Interviewer: This site on shikimate kinase from a Planctomycetota bacterium mixes charged and amide side chains with small nonpolar patches. How does a minibinder cover such a surface while compensating for the water it displaces?

The target is: MADPRANLYLIGYRGSGKTSIAPFLASALGFDWVDTDHQIEASLNEPISSFFARAGEANFRQIESDTIRAVAKSTRQVVSLGGGAVLDPANQAILCNTGKIVWLDCPVEVLVKRLRADQTQGPGRPPLTSLGVVEEIASVLQIREPIYRSLADLIVPTGSSSPEVLASQIARWWIRTVEPPKSQE

The 94-residue starting binder is: MEERLSERLRRIMERVVDNEPELFEFFRRDSKTMNIETLAKRLDEIEEGLNSLQEKLSRASGVSEAELEKKARIYNRMSAAYEELKELLEERQN

In silico complex, binder last:
Amino acid sequence: MADPRANLYLIGYRGSGKTSIAPFLASALGFDWVDTDHQIEASLNEPISSFFARAGEANFRQIESDTIRAVAKSTRQVVSLGGGAVLDPANQAILCNTGKIVWLDCPVEVLVKRLRADQTQGPGRPPLTSLGVVEEIASVLQIREPIYRSLADLIVPTGSSSPEVLASQIARWWIRTVEPPKSQE
Amino acid sequence: MEERLSERLRRIMERVVDNEPELFEFFRRDSKTMNIETLAKRLDEIEEGLNSLQEKLSRASGVSEAELEKKARIYNRMSAAYEELKELLEERQN
């Protein structure tokens, strides 16, 4: 049964394009846009990294879960979720009961490039960084990728297409599969 | 009535194997840092989610097999998480 009031949830590792794609997608669908990490930071009045260091991961995960539960009470939203949000089965249940899930599948090499670009201050490429960064990202994705794949109603490769192009693709999928036309006449 | 849907659901539940041991290792590691109050709250939330999924699964007439499989897989994860948290809470209270 299609629910025209469903939410569209964006999942994927940090840097996968959720924030860049979401506003274009929300505009295309006429939906509100919500970023749960931004809502958490606004309510805490501090960065998540600062809260994490001060209060610990478990407390952050509880606030994240509370935020998701509150956001899911509204409808017709594009919701950008934190990369670890779906590791909690309670969050998975909320999402699958209140909307459709789109996994933005960003290749590891693209994620690594983004991290290296953030580390450099010069105009040229930085020297070769340690393999530990690449291995760390790959290790996290190895754990998360099966979960993302099991939840996704749509898998969208990212990293080469513009956010606007990707948003259009997702919007067309939503209209076709979640809000199909009842009749041509 | 719901008996035909219950049999379809049972077959799906038997086919959906929870074989993501790394998820439970990751989940258990996070849960070890929770205090008793947080563990108890999480147990209540997971139990509420289990009840919600069970209701939706039992009333899933006309829902695609892929949708049923996804919900069933999440239900199995939540059941396993419930048992892990319950065991952790009991250990912390002793």

Designer: We can compare each design with the template, meaning the best design so far. Every structure and binding effect here is computed, not measured.

Interviewer: What does L23M+R42F do to the binder?

Designer: It is predicted to be strongly deleterious. In the template, binder L23 on helix 2 rests against target L87 and I147, while R42 on helix 3 lies against target Q62 and forms a salt bridge with D88. The variant has no reliable docked arrangement. Phenylalanine cannot replace that charge pair, a plausible cause, but the mutations are not separated.

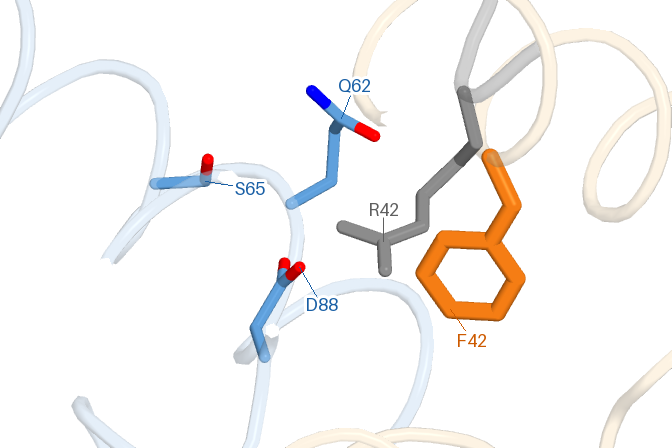
R42F is overlaid on the template's pose, with the old side chain gray, the new one orange, and target Q62, S65 and D88 blue. Throughout, dashed lines are the polar contacts of just the one model drawn; a bond that most other predictions lack is treated as absent in the text.

Interviewer: And T38Q+R42K?

Designer: That is a better predicted binder and becomes the template. On helix 3, T38 only grazes target Q62, whereas the longer glutamine hydrogen-bonds to target N59. K42 gives up arginine's packing against Q62 but keeps the D88 salt bridge. The added hydrogen bond may explain the gain, though either mutation could contribute.

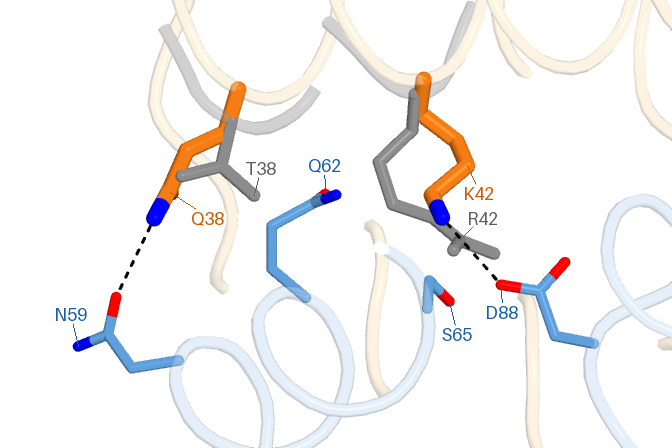
T38Q and R42K appear with target N59, Q62, S65 and D88.

Interviewer: What about R59N?

Designer: It is predicted to be neutral, so the template stays. Neither arginine nor asparagine at this helix 3 position makes a lasting contact with the target. Elsewhere, binder L23 loses contact with target L87 at no evident cost.

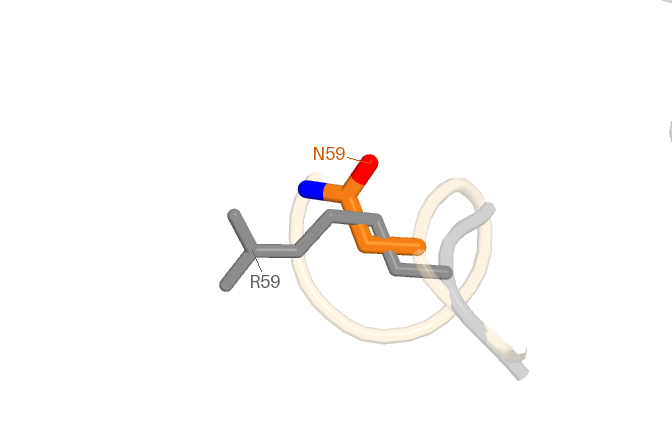
R59N is shown with no target residue close enough to draw.

Interviewer: How does K42D+K56H fare?

Designer: It ranks far lower and cannot be placed with confidence. In the template, K42 pairs with target D88, and K56, further along helix 3, leans on target N97. Aspartate would turn the attraction to D88 into repulsion, although the histidine may share the blame.

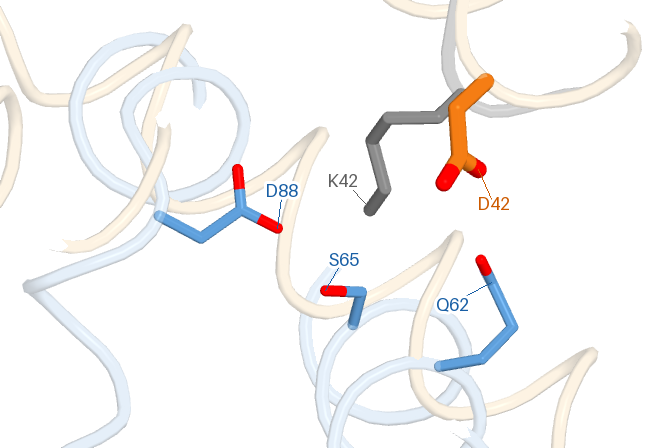
K42D is overlaid on the template's pose beside target Q62, S65 and D88.

Interviewer: What happens with L53E?

Designer: It is predicted to bind much more weakly, with no dependable pose. Binder L53, on helix 3, sits against the methyl group of target A93. Glutamate there would probably bury a charge, shedding water without gaining a partner.

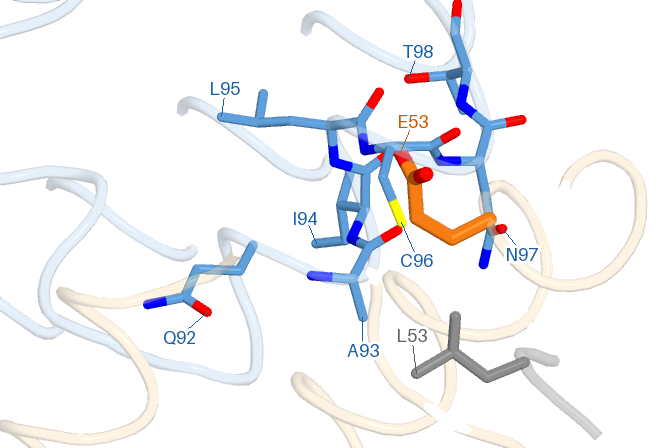
L53E is overlaid on the template's pose near target A93, C96 and N97.

Interviewer: And E20F+K42L?

Designer: The pair is predicted to be very harmful, leaving the binding mode uncertain. Binder E20, in a loop, only brushes target P146 and I147, while K42 supplies a charge for D88 that leucine lacks. Every design removing that positive charge has fared badly, which suggests it matters, though each carries a second mutation.

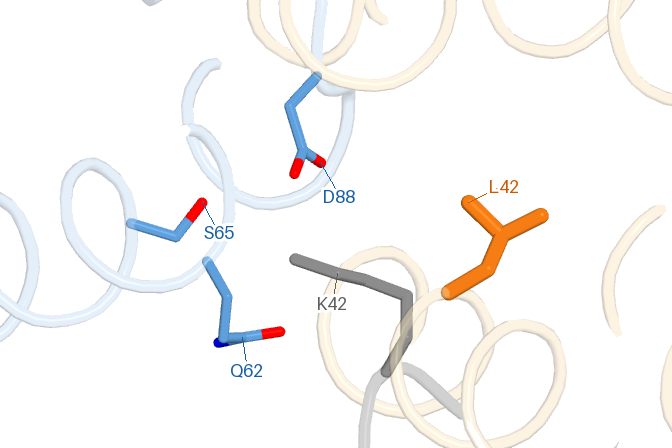
K42L is overlaid on the template's pose with target Q62, S65 and D88.

Interviewer: What does D30M+E45K give?

Designer: A far poorer predicted binder, with no trustworthy placement. Binder D30, on helix 2, lies near target E57, and E45, on helix 3, near target D66, so both face like charges. But E45 also hydrogen-bonds to target Q62 and lies against R69. Lysine might lose that bond and repel R69, though its effect cannot be separated from the methionine's.

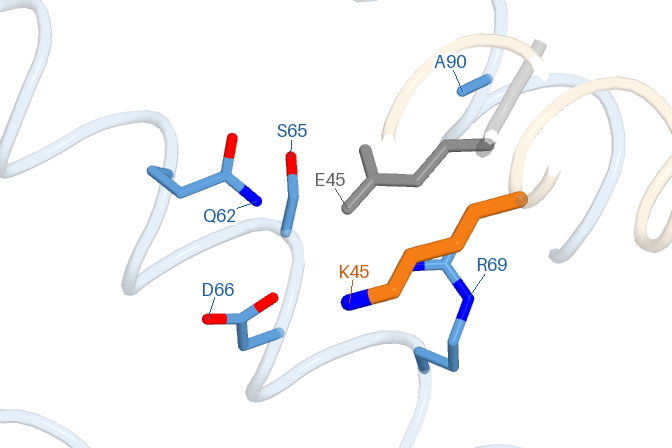
E45K is overlaid on the template's pose among target Q62, D66 and R69.

Interviewer: How about I74V?

Designer: It is predicted to be harmless but no improvement, so isoleucine stays. On helix 4, I74 touches target Q92, A93, C96 and L151. The shorter valine keeps Q92 and A93, suggesting that the reach to C96 and L151 adds little.

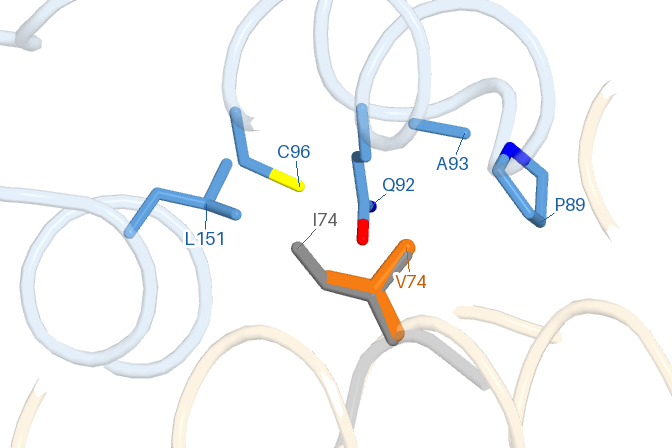
I74V is shown with target Q92, A93, C96 and L151.

Interviewer: And L53Q?

Designer: It ranks far below the template, and no convincing complex emerges. Glutamine is uncharged, so buried charge alone cannot explain both results at this position. More likely, target A93 needs a nonpolar partner, which neither glutamine nor glutamate provides.

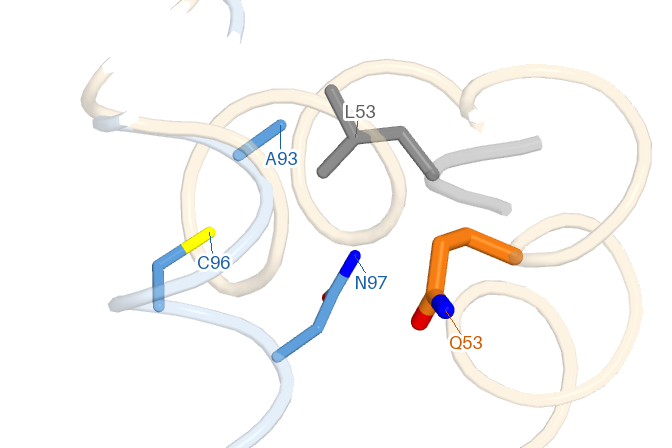
L53Q is overlaid on the template's pose beside target A93, C96 and N97.

Interviewer: What is the effect of F26V?

Designer: It ranks about level and is not kept. Valine on helix 2 meets target L87 and I143 just as phenylalanine does, so the ring appears dispensable. Nearby, binder L23 trades its contact with target L87 for one with P146.

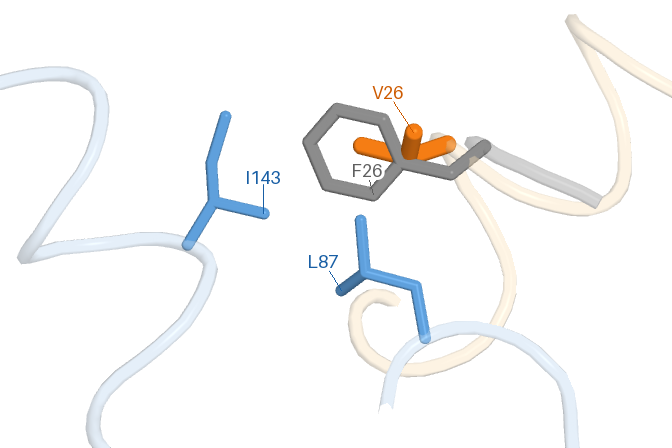
F26V appears with target L87 and I143.

Interviewer: And M78L?

Designer: It is predicted to be beneficial and joins the template. M78, on helix 4, covers target P89, A90 and A93, while leucine touches only P89 and A90. The contacts alone do not explain the gain. Perhaps the less flexible leucine loses less freedom on settling against this small nonpolar patch.

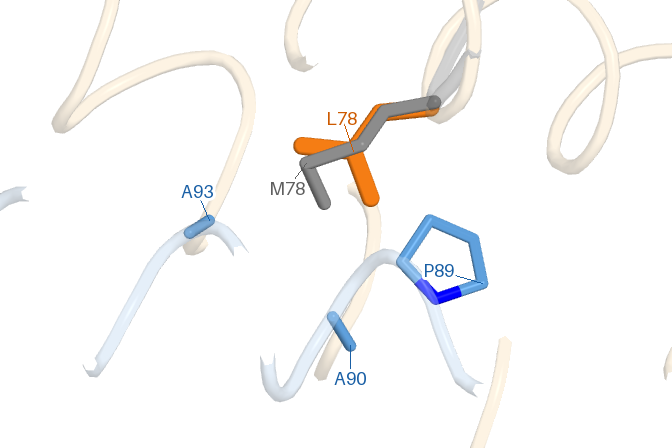
M78L is shown against target P89, A90 and A93.

Interviewer: What does D30K do?

Designer: It is predicted to be neutral, and the template keeps aspartate. Lysine still lies against target E57 and replaces the like-charge pairing with a salt bridge. Binder E45 also gains packing and a salt bridge with target R69. These contacts bring no clear benefit, possibly because water competes well for the charges.

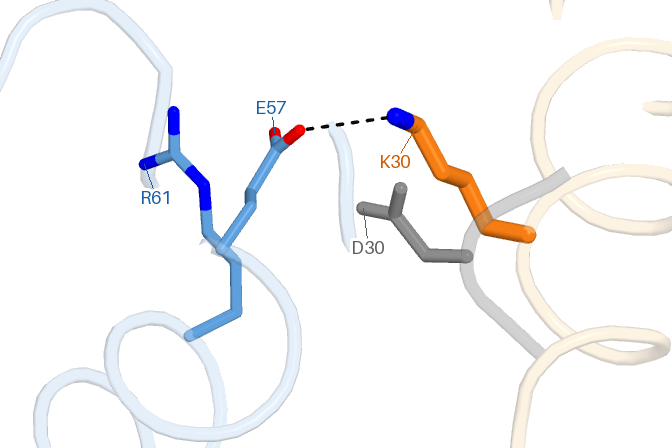
D30K appears beside target E57 and R61.

Interviewer: How does L23F+K56S compare?

Designer: It is predicted to bind more weakly and is set aside. F23 keeps leucine's contact with target I147 and adds P89, while S56 hydrogen-bonds to target N97 where lysine lay against it. Elsewhere, binder K42 loses its hydrogen bond to target S65. Binder K71 loses those to target N97 and the C96 backbone, resting against C96 instead. Those losses may outweigh the gains, but neither mutation can be singled out.

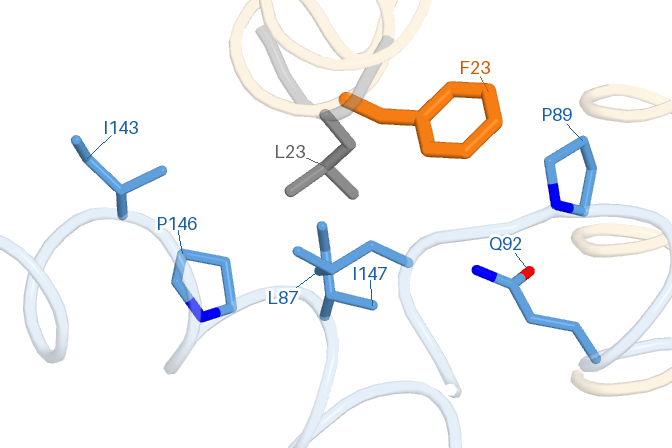
L23F is shown with target L87, P89, P146 and I147.

Interviewer: What about Q38R+E45M?

Designer: That is a much poorer predicted binder. R38 preserves the hydrogen bond to target N59. M45 lies against target S65 and R69, removing a negative charge near D66 and D88 but forfeiting the hydrogen bond to Q62. The binder shifts, and its K71 loses the bond to target N97. Both designs replacing E45 do badly, hinting that its bond to Q62 matters, though neither isolates it.

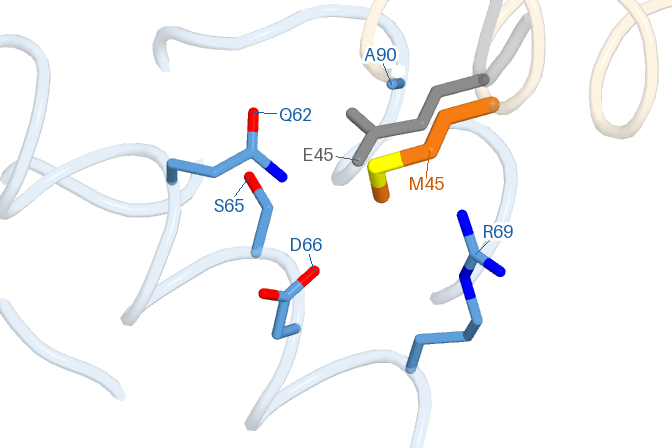
E45M appears among target Q62, S65, D66 and R69.

Interviewer: And S52Y+K70R?

Designer: It is predicted to be severely deleterious, and its position on the target is unresolved. Binder S52, on helix 3, hydrogen-bonds to target N97. K70, on helix 4, lies against target L151, bonds to its backbone and pairs with D153. Tyrosine may be too bulky, or arginine may keep the charge but spoil the geometry.

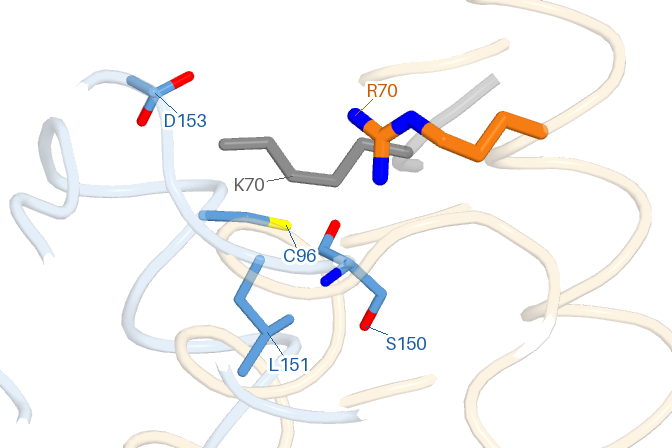
K70R is overlaid on the template's pose near target S150, L151 and D153.

Interviewer: Which design is best overall?

Designer: The one carrying T38Q+R42K+M78L, which ranks far higher than the start and has a confidently predicted interface.

Its sequence is: MEERLSERLRRIMERVVDNEPELFEFFRRDSKTMNIEQLAKKLDEIEEGLNSLQEKLSRASGVSEAELEKKARIYNRLSAAYEELKELLEERQN

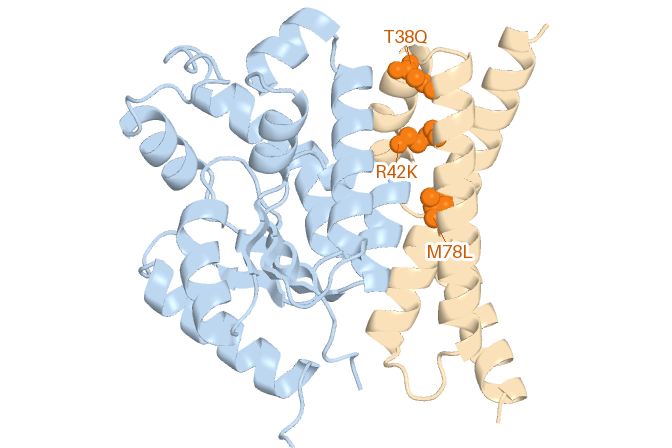
The whole final complex shows the target in pale blue and the binder in pale orange, with the T38Q, R42K and M78L side chains as orange spheres.

Interviewer: So what does this target want from a binder?

Designer: The predictions favor nonpolar side chains against target P89, A90 and A93: leucine at binder positions 53 and 78, and isoleucine or valine at 74. Alongside, they favor a positive residue at 42 for target D88, glutamine at 38 for target N59 and glutamate at 45 for target Q62, although that evidence comes from paired mutations. The best model also keeps binder S52 and K71 bonded to target N97, and binder K70 engaged with target L151 and D153.

Binder positions 26, 30 and 59 tolerate the single mutations tried. The clearest thing to avoid is a polar residue at 53. The predictions also argue against losing the positive charge at 42, replacing E45, or enlarging 52 and 70 together.